The target is Cupin, from Bacteroidota: MIIKDILDQLTLSDRPVARVIRSSPQFKTLIIALKAGMVWPNHKATLPTILIVTEGSVVYKKGDRQVQLNKHDDYQIPVDIIHSLKAEEDSICILIQG
The binder is a nanobody, numbered sequentially along the chain, and this starting design is the first incumbent: QVQLVESGGGLVQAGGSLRLSCAASGFTSPINSAAWYRQAPGKEREWVAAIVFKNNEIKYADSVKGRFTISRDNAKNTVYLQMNSLKPEDTAVYYCYVTSGRMYWGQGTQVTVSA

Predicted starting complex, target first:
């Protein structure tokens, strides 16, 4: 159970959690979960990425830019750009890479 | 409709014990996991203890290991935190956190440990 399993993992964690749903050499789907106030720290995407917020809300930060993403919003994260995510609410996101 | 009600907080002397309860009501699906968090004034909210119901996997923050015990009673739909050997630094508002297909938080209960 993808959602139940990541929520159990988040319950046991003091930091954001992620699970690979499916992957191939050219394609990867992830689910991530964060409690309100948690930060996924600065990193880069190595593949073109679509982030979909299925629950809650997150702020995407790139340099001085911030984009608020609410439930059912999506956002295209560019390759090789340093960014972070901060959960404003308890959140679940799906990431589609490739 | 869905409610998490914490109880058992209060004032206690250092070295004492308290037992927090988190009673869950109005849930239409089983509880999958639970945790306790705490927040002292001027500090970030801190994860304290957690339990996953399906396999009884339990974890504690290092600051409370050996002193606190998380447990549950499925028949009463209730989660507990037994707090022993309390220290002044355990003073905080304690929050119940529960998952049941979604994430739910209680309102919190104050614990104050005097020297």
């Amino acid at each position: 159970m993808i959602i139940k399993d990541i929520l159990d993992q988040l319950t046991l964690s003091d930091r954001p959690v992620a699970r690979v749903i499916r992957s191939s050499p050219q394609f990867k789907t992830l689910i991530i979960a964060l409690k309100a106030g948690m930060v996924w720290p600065n990193h880069k995407a190595t593949l073109p990425t679509i982030l979909i917020v299925t629950e809650g809300s997150v702020v995407y930060k790139k340099g001085d830019r911030q984009v608020q993403l609410n439930k059912h919003d999506d956002y295209q994260i560019p390759v090789d750009i340093i960014h972070s995510l901060k959960a404003e609410e308890d959140s679940i996101c799906i990431l589609i890479q490739g | 409709q869905v409610q998490l009600v914490e109880s058992g907080g209060g004032l206690v002397q250092a070295g004492g014990s308290l037992r927090l309860s988190c009673a869950a009501s109005g849930f239409t699906s089983p509880i999958n996991s639970a945790a306790w968090y705490r927040q002292a004034p001027g500090k970030e909210r801190e994860w304290v203890a957690a339990i996953v119901f399906k396999n009884n996997e339990i974890k504690y923050a290092d600051s409370v290991k050996g002193r606190f015990t998380i447990s549950r009673d499925n028949a009463k739909n209730t989660v507990y935190l037994q707090m022993n050997s309390l220290k002044p630094e355990d003073t905080a508002v304690y929050y119940c956190y529960v998952t049941s297909g979604r994430m739910y938080w209680g309102q919190g209960t104050q614990v104050t440990v005097s020297a």

Every structure and every effect described here is computed, not measured, so each is a plausible but untested prediction.

The first mutant carries S33->Y in CDR1 and V52->L in CDR2. It is predicted to weaken binding sharply, so the starting design remains the incumbent. There, S33 hydrogen-bonds to the target's D8 and T11, while V52 packs against D8 and L12. The model finds no reliable placement for either new side chain. Both are larger than what they replace, so crowding is a possible cause.

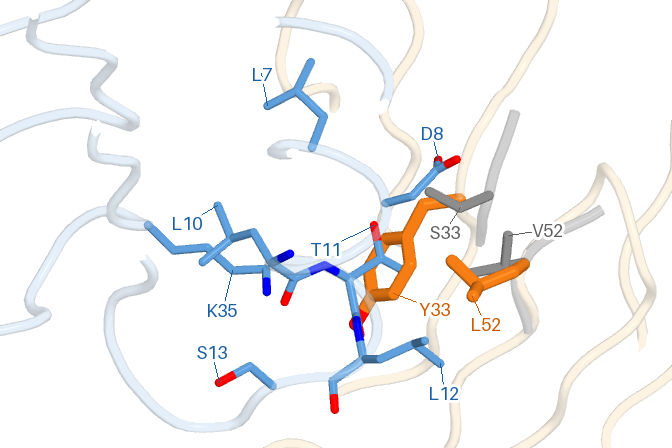
S33->Y and V52->L, laid onto the earlier design's pose, with old side chains in gray, new ones in orange and target residues such as D8, T11 and L12 in blue. In every panel, a dashed line is a polar contact in that particular model; the text goes by what most predictions agree on, which may be fewer bonds.

The second mutant combines I51->L in CDR2 with T99->M in CDR3. It underperforms the incumbent by a wide margin in silico, and neither mutation is kept. Position 51 only grazes the target's T11 and L12 before and after, and M99 still packs on L7 as T99 does. Nearby, the binder's S33 loses its packing on D8. These small changes do not really explain so large a drop.

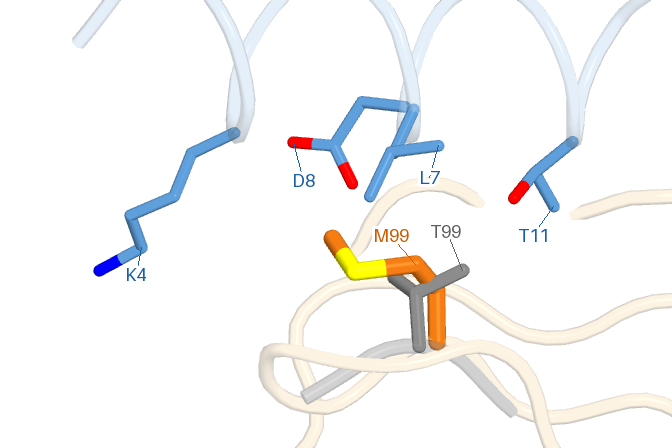
T99->M beside the target's L7, D8 and T11.

Next come A35->Y in CDR1 and V52->S in CDR2. Binding is again predicted to weaken greatly, and the incumbent stands. A35 makes only slight contact with the target's T11, whereas V52 packs on D8 and L12. Neither replacement can be placed with any certainty. Tyrosine is far bulkier than alanine, and serine gives up valine's greasy surface beside L12; either could hurt, and the pair cannot be separated.

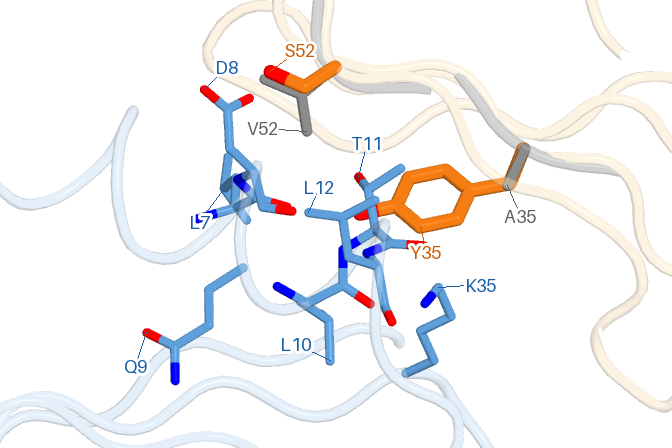
A35->Y and V52->S, laid onto the earlier design's pose, near the target's D8, T11 and L12.

Two CDR3 mutations follow: Y97->R and R102->W. This mutant underperforms in silico, by a clear but not extreme margin, and is set aside. Y97 packs on the target's T11 and K35. R97 gains a salt bridge with D90, yet loses T11 and brings a positive charge close to K35, which probably offsets some of the gain. W102 reaches L7, E55, D90 and I92, where R102 makes only light contact with L7. More contact does not mean a better prediction here.

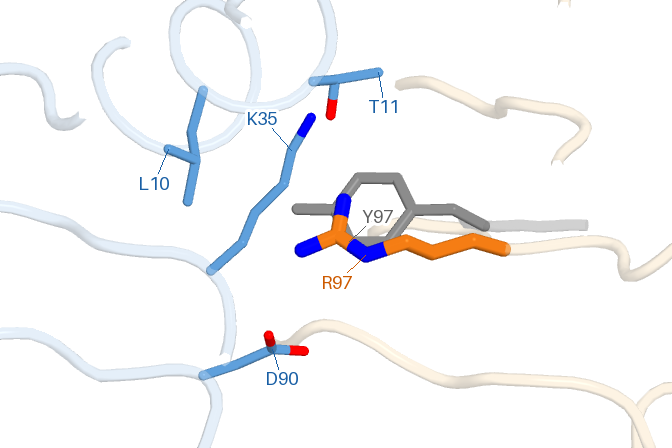
Y97->R near the target's T11, K35 and D90.

Four mutations arrive together in the next mutant: I51->T, V52->L and K54->N in CDR2, and Y97->K in CDR3. It is predicted to bind far more weakly than the incumbent, which is retained. In the incumbent, K54 forms a salt bridge with the target's D5, and Y97 packs on T11 and K35. No new side chain has a dependable position. Asparagine has no charge to offer D5, and lysine would bring a positive charge towards K35, so lost or mismatched charge may contribute.

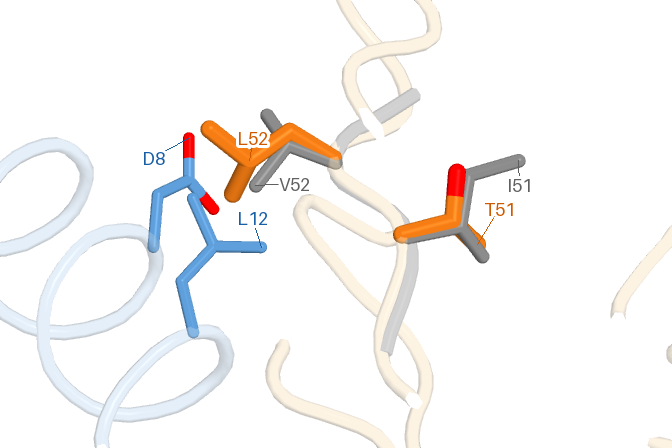
I51->T and V52->L near the target's D8 and L12.

The next pair is A35->T in CDR1 and R102->F in CDR3. The predicted loss of binding is large, and the incumbent is unchanged. Both original residues have only marginal contact with the target, A35 with T11 and R102 with L7. The modelled positions of T35 and F102 are too uncertain to interpret. The contacts therefore give no clear reason for the result.

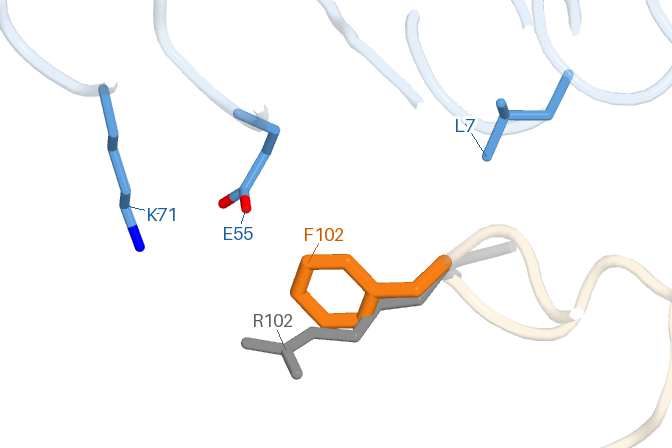
R102->F near the target's L7, E55 and K71.

Here K59->V in CDR2 is paired with Y97->E in CDR3. The mutant falls far behind the incumbent in silico, and both mutations are dropped. K59 packs along the target's L12, and Y97 covers T11 and K35. Glutamate might look like a good partner for K35, but the model gives it no trustworthy placement, nor V59. Losing the aromatic ring at 97 may cost more than an opposite charge returns.

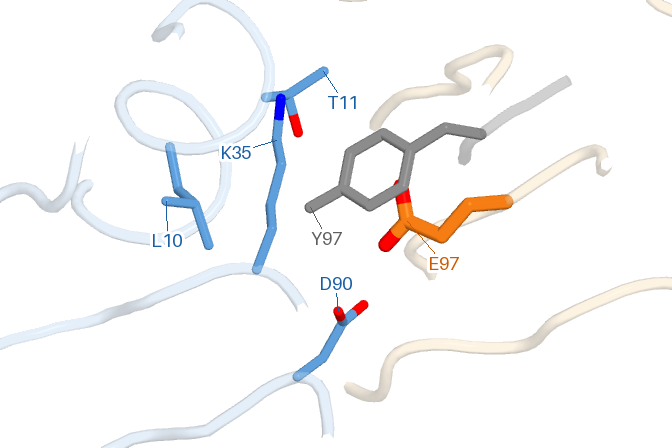
Y97->E near the target's T11, K35 and D90.

This mutant has K54->D in CDR2 and M103->W in CDR3. It is predicted to strengthen binding, clearly outperforming the starting design, so D54 and W103 are carried forward in a new incumbent. D54 exchanges the salt bridge with the target's D5 for one with K4, though it also sits near the like-charged D8. M103 packs on L7, D90 and I92; W103 keeps these and adds E55 and S91. The larger aromatic surface may help, but the two mutations are not tested apart.

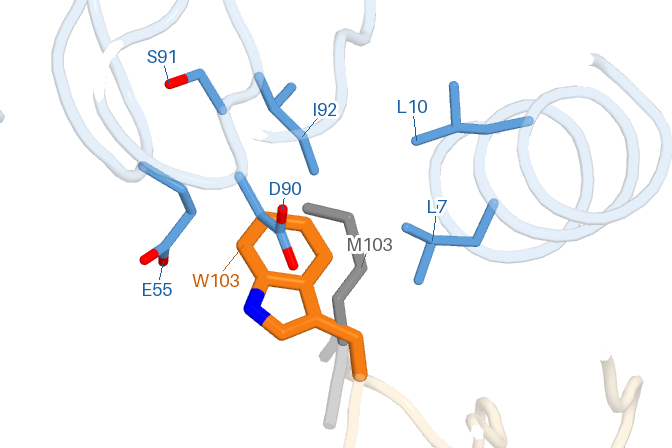
M103->W among the target's L7, E55, D90, S91 and I92.

On this new background, S33->N in CDR1 joins T99->K in CDR3. Binding is predicted to weaken severely, and the incumbent holds. S33 hydrogen-bonds to the target's D8 and T11, and T99 packs on L7. Neither N33 nor K99 settles into a reliable position. A charged lysine is probably a poor match for the greasy L7, while N33, though polar, is bulkier than serine.

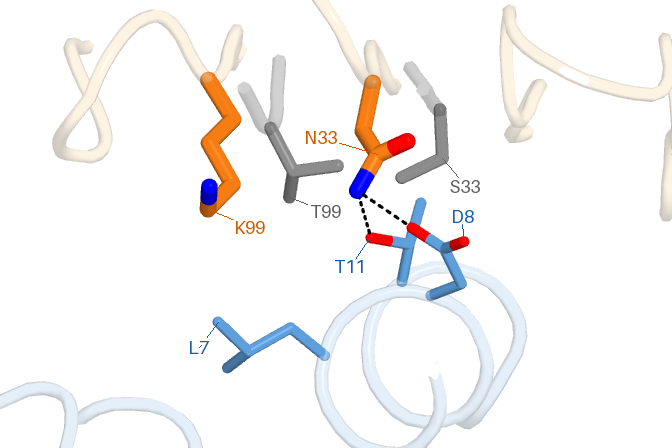
S33->N and T99->K near the target's L7, D8 and T11.

The next mutant takes I51->R in CDR2 and W103->F in CDR3. It underperforms the incumbent, and neither mutation is adopted. R51, like I51, barely meets the target's T11 and L12. F103 still packs on L7, D90, S91 and I92 and picks up L10, but it loses E55. The smaller ring may cover this patch less well. Elsewhere, the binder's W47 gives up its contacts with T11, L12 and D14, while K59 gains a hydrogen bond to the backbone of L12.

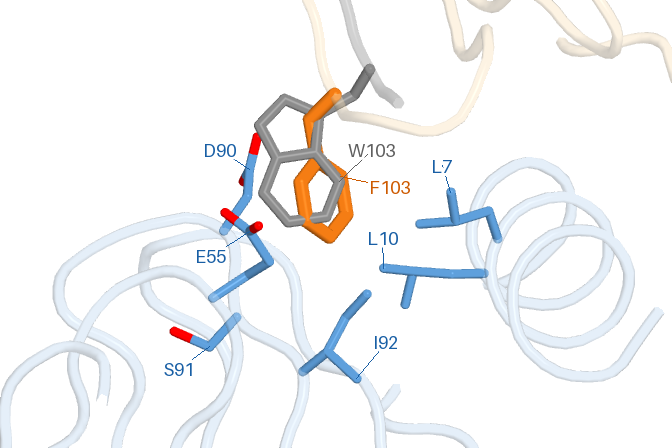
W103->F among the target's L7, L10, D90, S91 and I92.

S33->N returns, now with G101->Q in CDR3. The predicted weakening is again large, and the incumbent keeps its place. S33 supplies hydrogen bonds to the target's D8 and T11, whereas G101 only brushes I3 and L7. Neither replacement is placed convincingly. N33 has now failed with two different partners, which hints that the small serine suits this spot, though N33 is never tried alone.

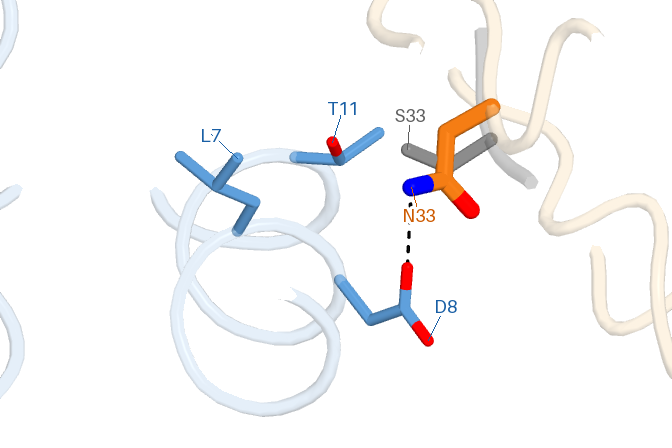
S33->N near the target's L7, D8 and T11.

Four mutations follow: N32->W and A34->K in CDR1, D54->S and E57->D in CDR2. The mutant is predicted to bind less well than the incumbent, which survives. W32 extends N32's packing on the target's K4 to M1, I3 and L7. Against that, S54 replaces a salt bridge to K4 with a hydrogen bond, D57 makes only faint contact with L12, and S33 loses its hydrogen bond to D8. The lost charge pairing and hydrogen bond may outweigh the tryptophan's added contact.

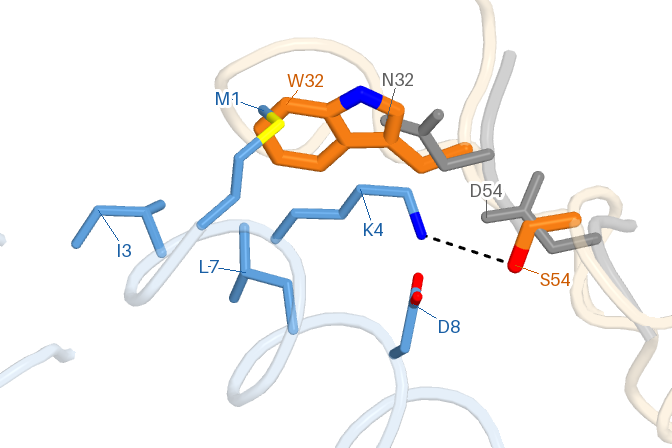
N32->W and D54->S near the target's M1, I3, K4 and D8.

The next set is N32->H in CDR1, I51->A in CDR2, and T99->V and R102->K in CDR3. This mutant also underperforms in silico, and all four mutations are left behind. H32 looks promising on its own: it keeps packing on the target's K4 and adds packing and a hydrogen bond to D8. A51, V99 and K102 largely preserve the contacts of the residues they replace. W47 loses T11, L12 and D14, but the contacts do not show which mutation is to blame.

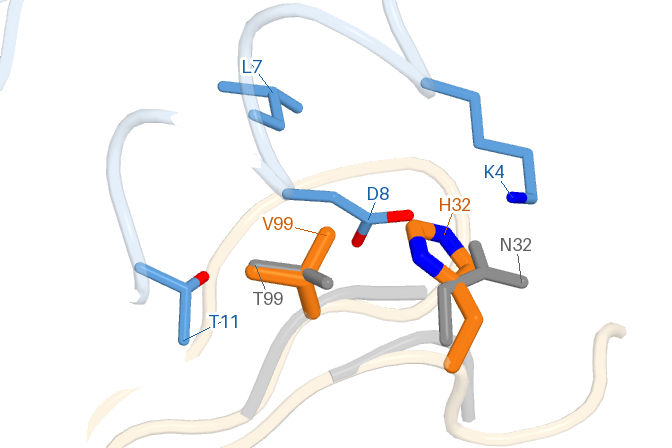
N32->H and T99->V near the target's K4, L7, D8 and T11.

Another four-part mutant has S29->G in CDR1, D54->K in CDR2, and G101->D and W103->Q in CDR3. It is predicted to be far weaker, so the incumbent remains. Position 29 has no steady target contact, and D101 touches I3 and L7 as lightly as G101 does. K54 restores the salt bridge with D5. The striking change is Q103, which keeps only L7 and D90 of W103's five partners. A polar side chain is probably a poor fit beside L7 and I92.

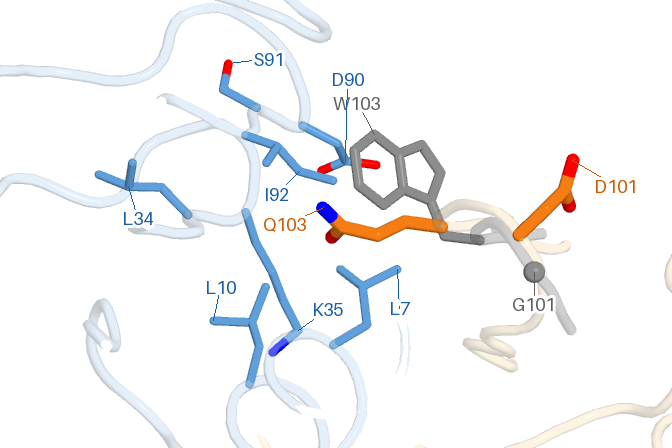
G101->D and W103->Q near the target's L7, D90, S91 and I92.

A34->E in CDR1 and Y97->G in CDR3 make up the next mutant. Binding is predicted to weaken, and the incumbent is kept. E34 touches the target's T11 no more than A34 does. Y97, which packs on T11 and K35 and hydrogen-bonds to K35, gives way to a glycine with no steady contact. W103 moves onto K35 but loses E55 and S91. Glycine has no side chain with which to fill the gap, a likely part of the cost.

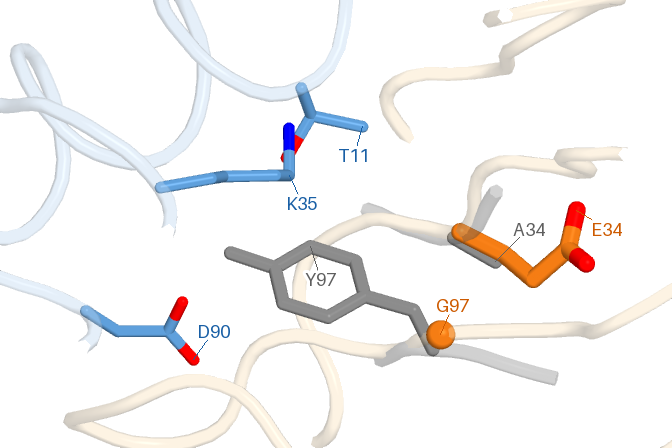
A34->E and Y97->G near the target's T11, K35 and D90.

Now N32->L in CDR1 is combined with V52->T in CDR2. The mutant trails the incumbent badly in silico, and neither mutation is carried forward. N32 packs on the target's K4, and V52 on D8 and L12. Both new side chains are left without a believable position. Leucine offers no polarity next to charged K4 and D8, which may count against it.

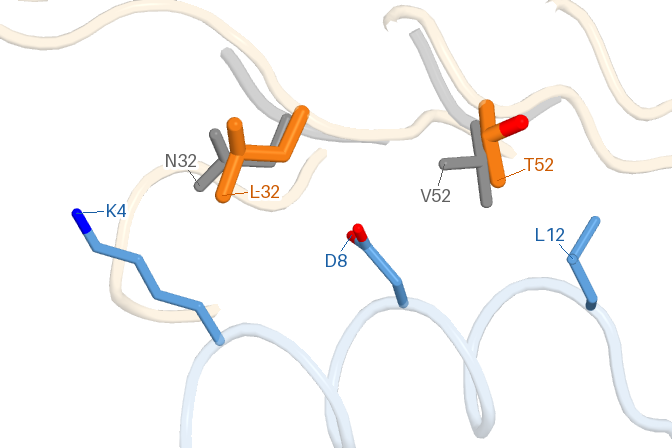
N32->L and V52->T near the target's K4, D8 and L12.

The next mutant brings D54->G in CDR2 and Y97->P in CDR3. It is predicted to lose a great deal of binding, and the incumbent stays. G54 abandons the salt bridge with the target's K4, and P97 loses all steady contact with T11 and K35. W103 gains L10 but loses E55, while N32 and T99 lose K4 and L7. Removing a charge and an aromatic ring together plausibly explains much of the drop.

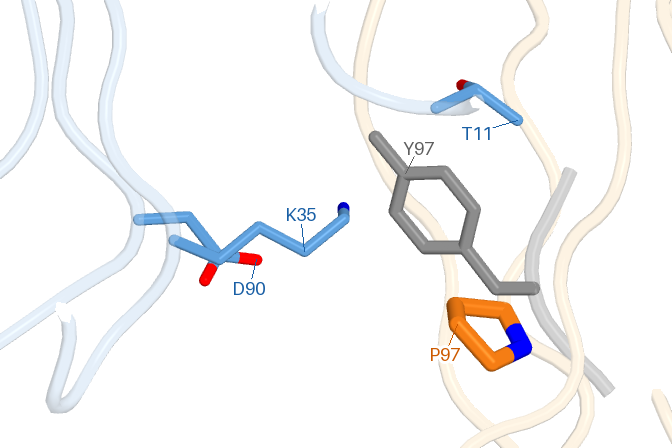
Y97->P near the target's T11, K35 and D90.

Four mutations come next: N32->H in CDR1, D54->K in CDR2, and Y97->W and W103->M in CDR3. This mutant outperforms the incumbent in silico by a clear margin, and all four are adopted. H32 packs on the target's K4 and L7 and hydrogen-bonds to D8. K54 pairs with D5. W97 keeps Y97's packing on T11 and K35 and trades the hydrogen bond to K35 for one to D90. M103 loses E55, but R102 now packs there. W47 again loses its contacts, so that loss alone does not doom a design. Keeping an aromatic ring at 97 probably matters, though no single mutation can claim the gain.

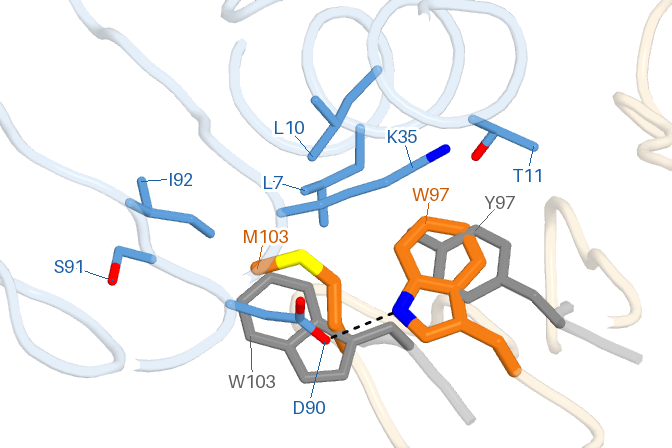
Y97->W and W103->M near the target's L7, T11, K35, D90 and I92.

That completes the mutants, and the overall best is this last incumbent: QVQLVESGGGLVQAGGSLRLSCAASGFTSPIHSAAWYRQAPGKEREWVAAIVFKNNEIKYADSVKGRFTISRDNAKNTVYLQMNSLKPEDTAVYYCWVTSGRMYWGQGTQVTVSA

Because K54 and M103 are back to their original identities, it differs from the starting design only by N32->H and Y97->W. Together, those two mutations are predicted to strengthen binding greatly.

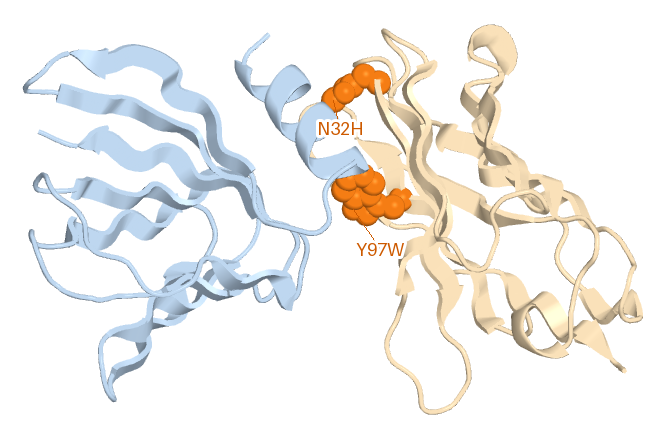
The whole complex, with the target in pale blue, the binder in pale orange, and H32 and W97 as orange spheres facing a surface that includes the target's K4, D8, K35 and D90.

What does this target want from a binder? The predictions favor an aromatic side chain at 97, over the target's T11 and K35: tyrosine and tryptophan appear in the incumbents, while arginine, lysine, glutamate, glycine and proline all appear in weaker mutants. At 103 they favor a large, mostly nonpolar side chain against L7 and I92. Methionine and tryptophan both serve, and glutamine looks unsuitable.

At 33, a small serine that hydrogen-bonds to D8 and T11 is favored over tyrosine or asparagine. At 52, valine against D8 and L12 is never improved upon, whether by leucine, serine or threonine. Position 54 seems to want a charge: lysine can pair with D5 and aspartate with K4, while asparagine, serine and glycine appear only in weaker mutants. Histidine at 32 suits K4 and D8 in the best design, but it also appears in a weaker one, so its benefit depends on its companions or remains unproven.

The predictions advise against enlarging A35, putting lysine at 99 beside L7, or counting contacts as a substitute for a good fit. Most of these mutations were tested in combination, so these are leads to test one at a time.